# Substitutions at the interface of a nanobody with phycoerythrobilin synthase

The target is phycoerythrobilin synthase, a pigment-forming enzyme from Prochlorococcus phage P-SSM2. Its binding site combines largely hydrophobic strands, an aromatic-rich loop and a helical region bearing several charged side chains.

Target sequence: MTKNPRNNKPKKILDSSYKSKTIWQNYIDALFETFPQLEISEVWAKWDGGNVTKDGGDAKLTANIRTGEHFLKAREAHIVDPNSDIYNTILYPKTGADLPCFGMDLMKFSDKKVIIVFDFQHPREKYLFSVDGLPEDDGKYRFFEMGNHFSKNIFVRYCKPDEVDQYLDTFKLYLTKYKEMIDNNKPVGEDTTVYSDFDTYMTELDPVRGYMKNKFGEGRSEAFVNDFLFSYK

The binder is a nanobody (VHH) of 119 residues, with the starting sequence: EVQLVESGGGVVQPGGSLRLSCAASGFTFSDYIMSWVRQAPGKGPEWVSSILRSGSRTLYADSVKGRFTISRDNSKNTLYLQMNSLRPEDTALYYCAKEGLSPFDLEYSSQGTLVTVSS

This is the structural model for those sequences.
């Protein structure tokens, strides 16, 4: 879908989804309370798409780049449509200390289905990363091979929307472990080529291209996937 | 409307082969990762294999690796599963599945195609 001319209008006055608490607010708050140095340095996109109603476009994307001490970036994407609320963020640490990224995909697909994913995503291929004291995955999940950018500790849970905060304490524990990695190593390296294989691999795995093409058009979809989500290729 | 129609199931002896097909419509097939999922009698669904949009990368459950080959023909909107060296434990109803917004979210039909491996 190409850009809808009606979506060029100013945001409609009753777009309460823009101002409302997202289902993921407690997770987002925990993330940036743990890493308060990560402040928005670029609003990469704020897009309206999908079908336009009296309340504006029914699909919305906000994409931000955050920067801060010891990180190359955190890139966050928030996608909302009538049925969905999806928060996807990856923290890319500075290099030189062999640290994983920390990534999450917090996904409401309907009033009955939520999938929560977070993981330490290491840029080395064929490296079985793990953190003692965290839950280990049983290897049943579909688009990853344990030890190829996904850790032993990938956390995947399925639930209903009103159950999402049951995993918040576990999410905070993962954040604490990640903060310890950052604080103990204080990475300062600027070499982004460390992430080239990871970003290439994840671009091949990420199915969002079809959704983005449908809601926002092919040009925006390609830019989002190639220039924002996994830009160190 | 998304539609996925599986075919090619049947009864085969252990060690035999079958090729499953899935005809897809109602979405731009080439934009999505496609998967096979199976459900044996009395068990929950089990992921079998996935293939990326380009077809250049494939992923397999350990239980089928080396025996099954997933493929796709984007010009025909068709997904395939070549199943070789079949075992009795491969007996199941096989479903073709389309990814949603995440590789962890699969959409599949309720019909499937039955594979029975027995002597």
């Amino acid at each position: 879908m190409t850009k809808n001319p009606r979506n060029n209008k100013p945001k409609k006055i009753l777009d309460s989804s823009y101002k409302s608490k997202t289902i993921w607010q407690n997770y987002i708050d925990a993330l940036f309370e743990t890493f308060p140095q990560l402040e928005i340095s670029e609003v990469w996109a704020k897009w309206d798409g999908g079908n336009v109603t009296k309340d504006g476009g029914d699909a919305k994307l906000t994409a931000n780049i955050r920067t801060g001490e010891h990180f190359l970036k955190a890139r966050e994407a928030h996608i909302v449509d009538p049925n969905s609320d999806i928060y996807n963020t990856i923290l890319y640490p500075k290099t030189g200390a062999d640290l994983p990224c920390f990534g999450m995909d917090l996904m409401k697909f309907s009033d009955k289905k939520v999938i929560i994913v977070f993981d330490f995503q290491h840029p080395r291929e064929k490296y079985l990363f793990s953190v003692d004291g965290l839950p280990e995955d049983d290897g049943k999940y579909r688009f990853f091979e344990m030890g190829n950018h996904f850790s032993k500790n990938i956390f995947v849970r399925y639930c209903k929307p009103d159950e999402v905060d049951q995993y918040l304490d576990t999410f905070k524990l993962y954040l604490t472990k990640y903060k310890e990695m950052i604080d103990n190593n204080k990475p300062v390296g600027e070499d982004t080529t460390v992430y080239s294989d990871f970003d290439t691999y994840m671009t091949e795995l990420d199915p969002v291209r079809g959704y983005m093409k449908n809601k926002f058009g092919e040009g925006r979809s390609e830019a989002f996937v190639n220039d924002f989500l996994f830009s160190y290729k | 409307e998304v539609q996925l129609v599986e075919s090619g199931g049947g009864v085969v002896q252990p060690g035999g082969s079958l090729r499953l097909s899935c005809a897809a419509s109602g979405f731009t097939f080439s934009d999505y990762i496609m998967s096979w999922v199976r459900q044996a009698p009395g068990k929950g669904p089990e992921w079998v294999s996935s293939i990326l949009r380009s077809g250049s990368r494939t992923l397999y459950a350990d239980s089928v690796k080396g025996r099954f080959t997933i493929s796709r023909d984007n010009s025909k909107n068709t997904l395939y599963l070549q199943m070789n060296s079949l075992r009795p434990e491969d007996t199941a109803l096989y479903y073709c599945a389309k990814e949603g917004l995440s590789p962890f979210d699969l959409e599949y039909s309720s019909q499937g195609t039955l594979v029975t491996v027995s002597s």

Numbering is sequential along each chain and follows no antibody scheme. Each mutant is made from the running best, initially the starting design, and compared with it. All structures and binding effects described here are computed and would need to be confirmed by experiment.

## The charged rim

In the presence of the arginine 53 to tryptophan substitution, predicted binding to the target appears diminished. Binder Arg53 lies against target Arg209, so a neutral ring might be expected to relieve charge repulsion. However, the mutant cannot be placed reliably on the target, which leaves the cause of the loss open.

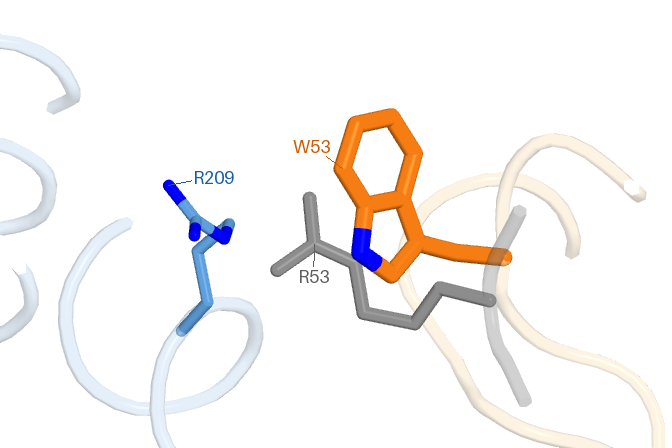
Arginine 53 to tryptophan beside target Arg209, with the old side chain in gray, the new one in orange and target residues in blue. These views use one predicted model apiece and draw its polar contacts as dashes; the text follows the consensus of the predictions, so the two can differ.

Changing arginine 57 to valine in the binder is predicted to weaken binding. Arg57 rests on target Tyr201 and forms a salt bridge with target Glu204. No dependable bound structure emerges for the mutant, but valine has neither the length nor the charge to maintain that bridge.

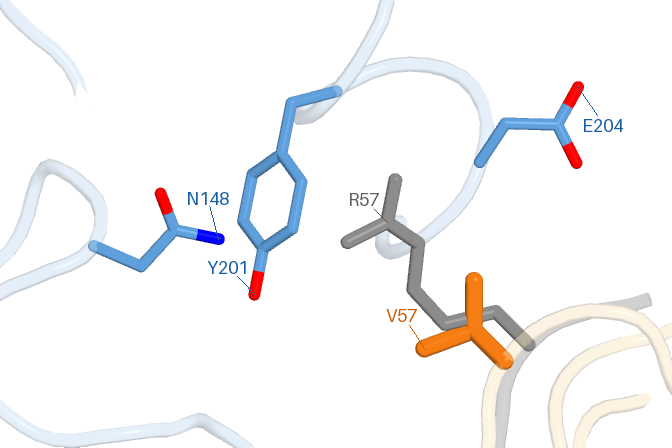
Arginine 57 to valine, with target Asn148, Tyr201 and Glu204.

## The third binding loop and the hydrophobic strands

With phenylalanine 104 changed to tryptophan, the binder is expected to bind more tightly. Both rings contact target Ile115, Val117, Phe144, Ile154 and Val156, and the larger indole also reaches Phe143. The added aromatic packing plausibly outweighs the loss of a backbone hydrogen bond to target Tyr158 and of contact between binder Asp105 and target Ile115. This mutant becomes the running best.

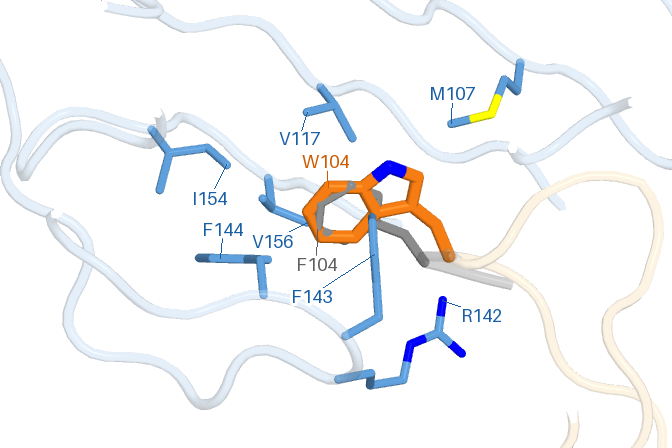
Phenylalanine 104 to tryptophan among target Val117, Phe143, Phe144, Ile154 and Val156.

Leucine 101 to isoleucine leaves the computed affinity about as it is. Both isomers touch target Ile86, Phe109 and Tyr211, suggesting that this patch tolerates a change in branching. Contacts gained and lost elsewhere may offset each other, and the running best keeps Leu101.

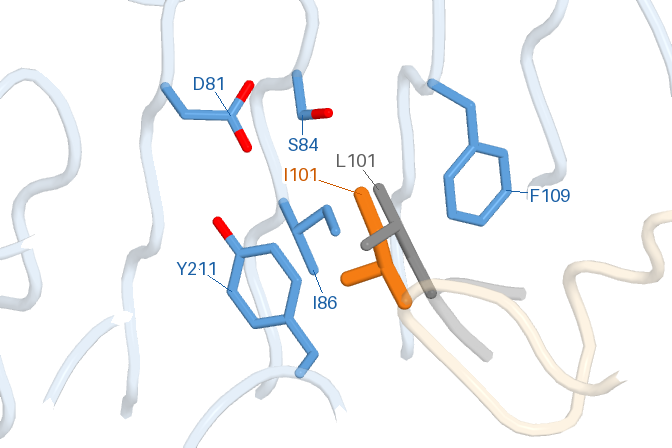
Leucine 101 to isoleucine, with target Ile86, Phe109 and Tyr211.

In the presence of the proline 103 to leucine substitution, modelled binding appears reduced. Proline sits against target Phe143 and Pro207, whereas leucine meets Leu205 instead, and binder Asp31 loses its salt bridge to target Lys213. The new side chain may seat the loop less favorably, and it is not retained.

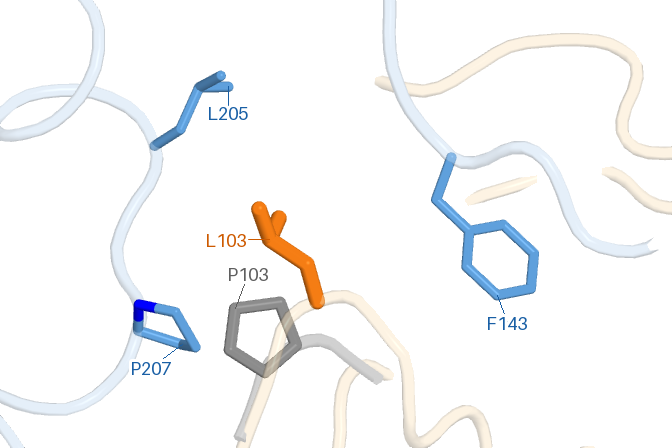
Proline 103 to leucine near target Phe143, Leu205 and Pro207.

Changing tryptophan 104 to glutamate weakens predicted binding. The indole occupies a hydrophobic pocket that includes target Val117, Phe144 and Ile154, where burying a carboxylate would probably be costly. This reading rests on chemistry alone, because the position of the mutant on the target is uncertain.

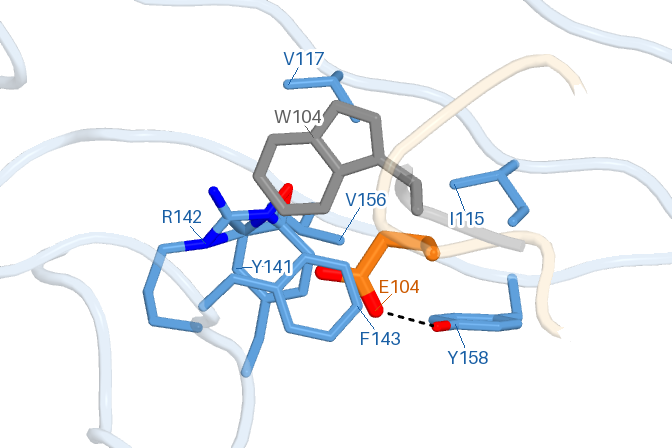
Tryptophan 104 to glutamate, with target Ile115, Val117, Phe143 and Val156.

With tryptophan 104 changed to tyrosine, the binder is expected to bind less tightly. Tyrosine keeps target Ile115, Val117, Phe143 and Phe144 and adds Met107, but gives up Ile154 and Val156. Phenylalanine and tryptophan both reach those last residues, so the polar hydroxyl may be ill suited to that part of the pocket.

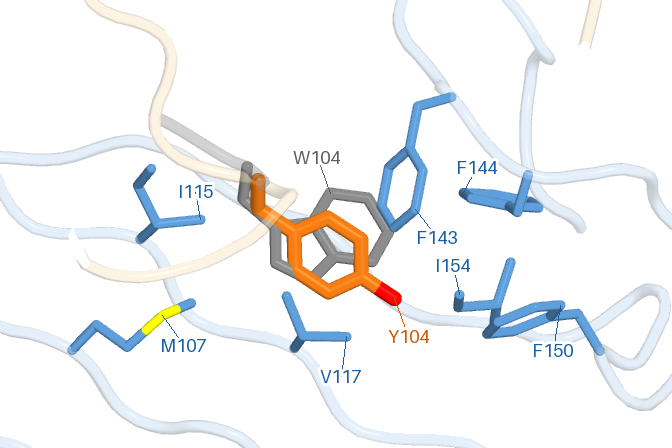
Tryptophan 104 to tyrosine among target Met107, Val117, Phe143, Phe144 and Ile154.

Aspartate 105 to tyrosine in the binder lowers the computed affinity. Either side chain touches target Phe109, but only aspartate forms a salt bridge with target Lys113. The bridge from binder Arg57 to target Glu204 also disappears, and new packing around target Phe143 apparently fails to compensate.

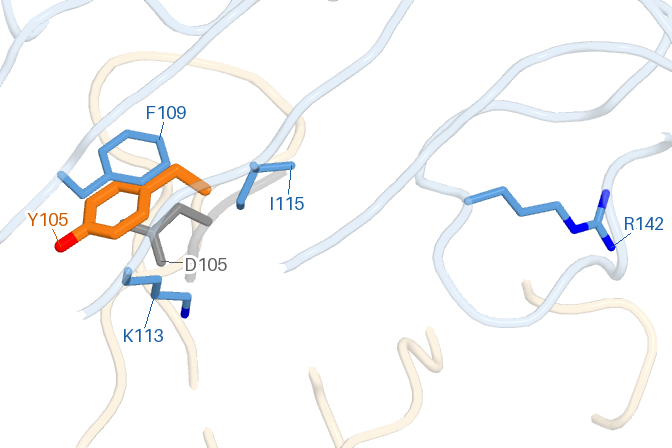
Binder aspartate 105 to tyrosine, with target Phe109, Lys113 and Ile115.

In the presence of the leucine 101 to phenylalanine substitution, predicted binding appears enhanced. The ring preserves the contacts of leucine with target Ile86, Phe109 and Tyr211 and extends to target Ile79, Asp105 and Val208. It probably fills space that neither leucine nor isoleucine reaches. Binder Trp104 also gains a hydrogen bond to the backbone of target Tyr141. Phe101 joins Trp104 in the running best.

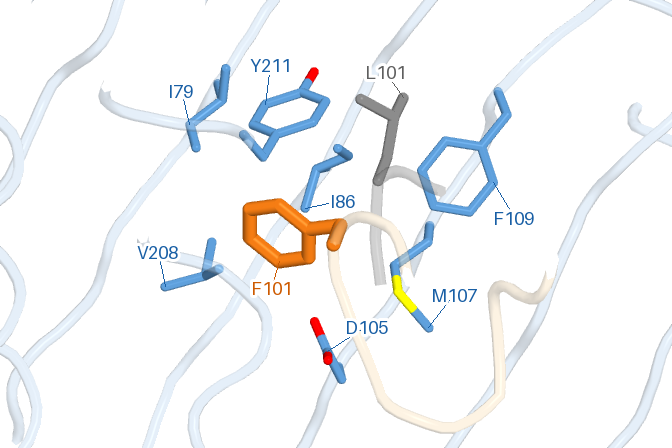
Leucine 101 to phenylalanine among target Ile79, Ile86, Phe109, Val208 and Tyr211.

## The aromatic target loop and its surroundings

Changing leucine 106 to tyrosine in the binder is predicted to weaken binding greatly. Leucine lies against target Phe143, whereas tyrosine leaves it and only grazes target Lys113. The salt bridge from binder Arg57 to target Glu204 is lost too, suggesting that the bulkier, more polar residue disturbs more than its immediate neighbors.

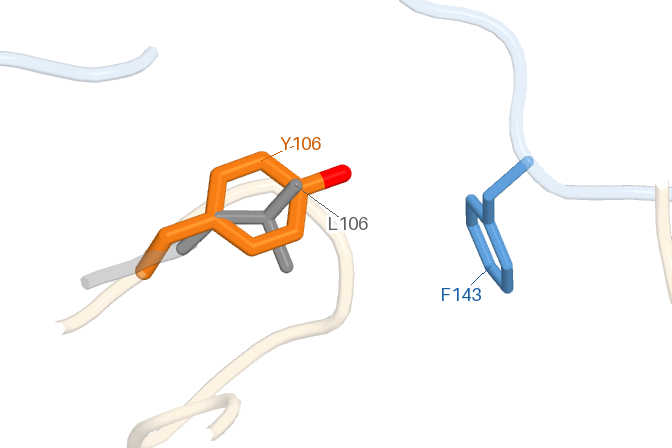
Leucine 106 to tyrosine beside target Phe143.

With proline 103 changed to arginine, tighter binding is expected. In the running best, proline touches only target Pro207. Arginine keeps that contact, lies along target Phe143 and forms a hydrogen bond to its backbone. A long aliphatic stem with a polar tip seems to suit this spot, and Arg103 is carried forward.

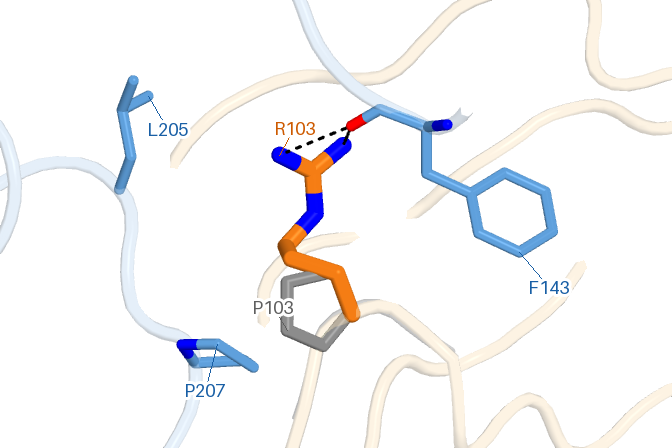
Proline 103 to arginine, with target Phe143, Leu205 and Pro207.

Reverting tryptophan 104 to phenylalanine leaves the predicted affinity essentially unchanged. Both rings now contact target Val117, Phe143, Phe144, Ile154 and Val156, and the backbone hydrogen bond to Tyr158 persists, although the bond to Tyr141 is lost. The earlier advantage of tryptophan may fade because phenylalanine also reaches Phe143 in this background. The running best retains Trp104.

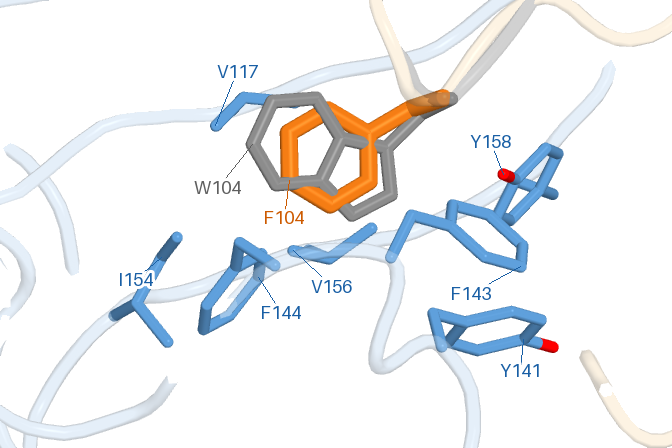
Tryptophan 104 to phenylalanine among target Tyr141, Phe143, Phe144 and Tyr158.

In the presence of the arginine 103 to methionine substitution, computed binding appears diminished. Methionine still touches target Phe143 but trades Pro207 for Phe150 and Leu205, and its side chain cannot donate the hydrogen bond. Together with the leucine mutant, this suggests that hydrophobic bulk alone is insufficient here.

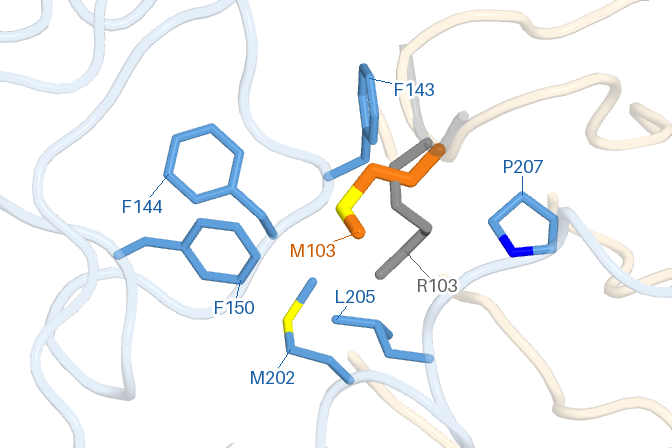
Arginine 103 to methionine near target Phe143, Phe150, Leu205 and Pro207.

Changing aspartate 105 to leucine in the binder sharply weakens predicted binding. Leucine contacts target Phe109, Lys113 and Ile115 but cannot pair with the lysine charge, and binder Tyr32 loses its hold on target Gly210. As with tyrosine at this position, the missing salt bridge is a likely contributor.

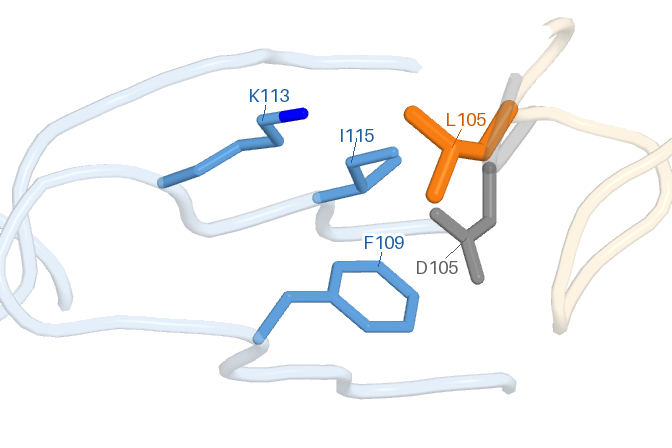
Binder aspartate 105 to leucine, with target Phe109, Lys113 and Ile115.

## The helical edge and adjoining pockets

With isoleucine 33 changed to tryptophan, the binder is expected to bind far less tightly. Tryptophan keeps the contacts of isoleucine with target Leu205 and Pro207 and adds Glu204, but binder Leu52 loses both Glu204 and Leu205. The indole appears to gain its contact by crowding out a neighbor.

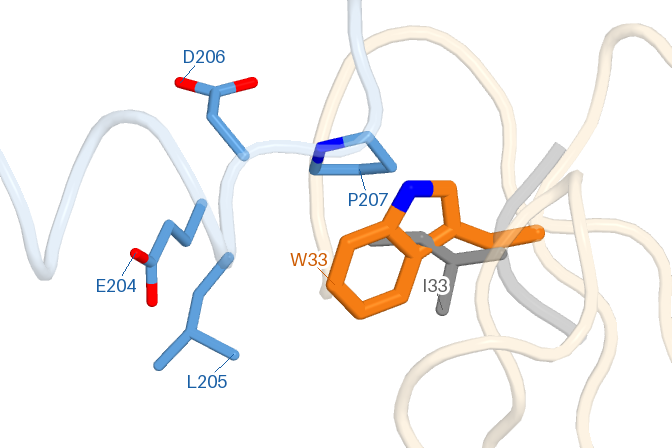
Isoleucine 33 to tryptophan beside target Glu204, Leu205 and Pro207.

Tryptophan 104 to methionine greatly reduces the modelled affinity. Methionine retains only the packing against target Phe144 and the backbone hydrogen bond to Tyr158, losing Val117, Tyr141, Phe143, Ile154 and Val156. A slender, flexible chain, although hydrophobic, probably cannot fill the pocket as a broad ring does.

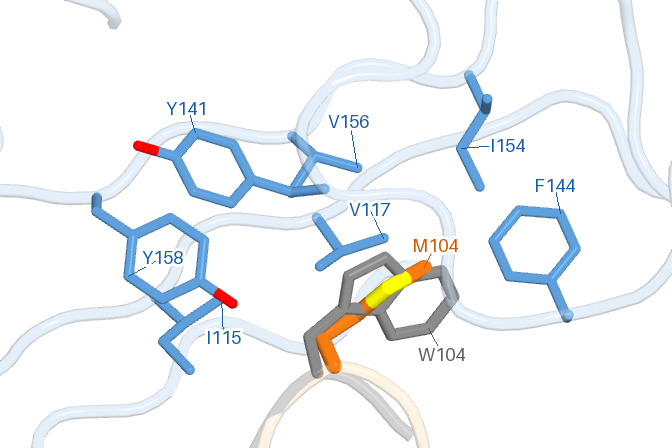
Tryptophan 104 to methionine among target Val117, Phe144, Ile154, Val156 and Tyr158.

In the presence of the phenylalanine 101 to leucine reversion, predicted binding appears much diminished. Leucine still meets target Ile86, Phe109 and Tyr211 but falls short of Ile79, Asn88, Met107 and Val208. This agrees with the forward substitution and supports the inference that the pocket favors a side chain large enough to span it.

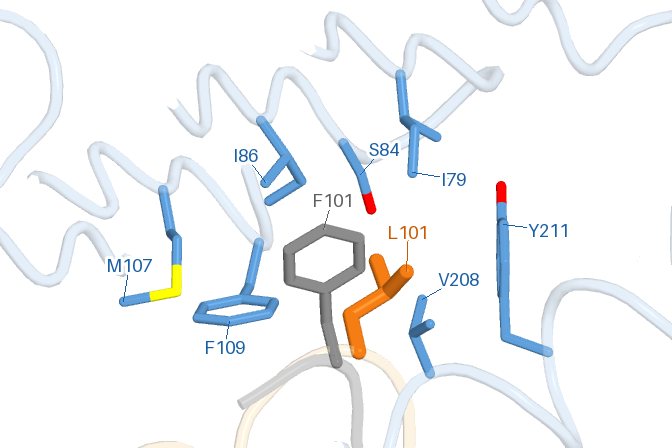
Phenylalanine 101 to leucine, with target Ile79, Ile86, Met107, Phe109, Val208 and Tyr211.

Changing serine 102 to glycine in the binder is computed to weaken binding severely. Serine rests on target Met107, whereas glycine only brushes Met107 and Pro207. The binder shifts on the target, and its Tyr32 separates from target Gly210. Added backbone flexibility may unsettle the loop that presents Phe101 and Trp104.

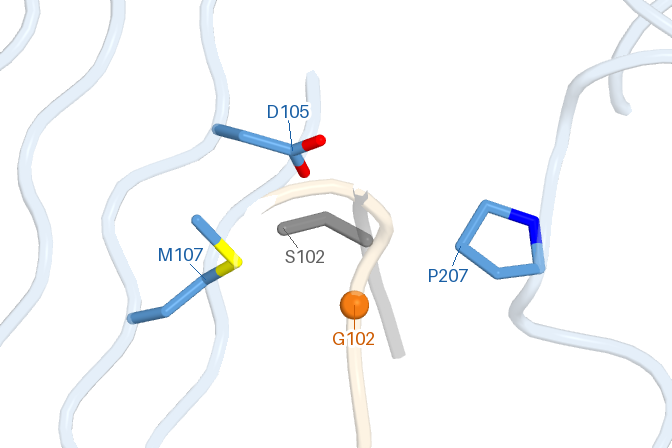
Serine 102 to glycine near target Asp105, Met107 and Pro207.

With arginine 57 changed to isoleucine, weaker binding is expected. In the running best, Arg57 forms salt bridges with target Glu145 and Glu204 and touches Leu205, whereas isoleucine merely lies against Glu204. Like the valine mutant, this points to a preference for a long, positively charged side chain beside the acidic patch.

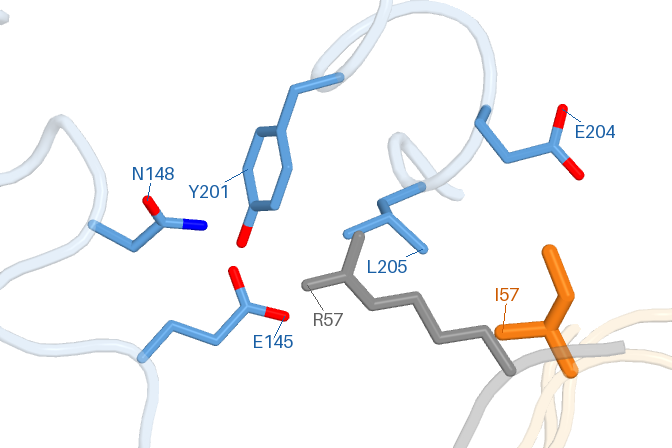
Arginine 57 to isoleucine, with target Glu145, Glu204 and Leu205.

## The complete interface

The best design overall carries leucine 101 to phenylalanine, proline 103 to arginine and phenylalanine 104 to tryptophan. It is predicted to bind far better than the starting design, with moderate confidence in its modelled interface.

Final sequence: EVQLVESGGGVVQPGGSLRLSCAASGFTFSDYIMSWVRQAPGKGPEWVSSILRSGSRTLYADSVKGRFTISRDNSKNTLYLQMNSLRPEDTALYYCAKEGFSRWDLEYSSQGTLVTVSS

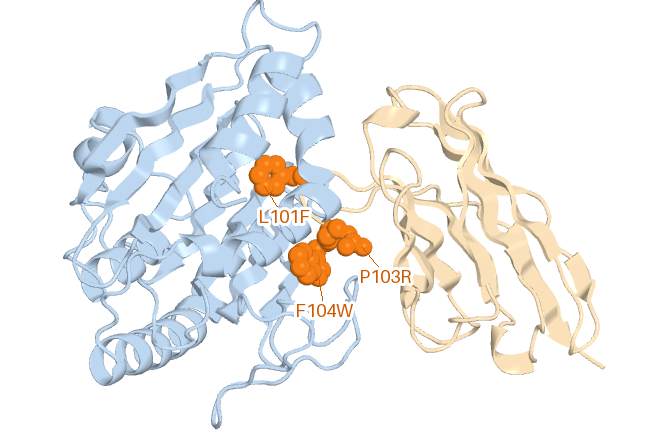
The final complex, with the target in pale blue, the binder in pale orange and the substituted Phe101, Arg103 and Trp104 side chains as orange spheres.

The predictions favor an interface carried by binder positions 101 to 106, with two aromatic anchors. Phenylalanine at 101 spans the target strands and helix, and tryptophan at 104 fills the pocket beside target Phe144, where phenylalanine does about as well once Phe101 and Arg103 are present. Between the anchors, serine is preferred to glycine at 102, and position 103 favors arginine, which both packs and donates a hydrogen bond. Leucine at 106 covers target Phe143. Complementary charges flank this core, with binder Asp105 facing target Lys113 and binder Arg57 facing target Glu145 and Glu204.

The predictions disfavor charged, hydroxyl-bearing or slender side chains at binder position 104, leucine or methionine at 103, and hydrophobic replacements for the charges at 57 and 105. They also argue against large rings at 33, 53 and 106, so aromatic bulk appears useful mainly where the target offers a hydrophobic pocket to receive it.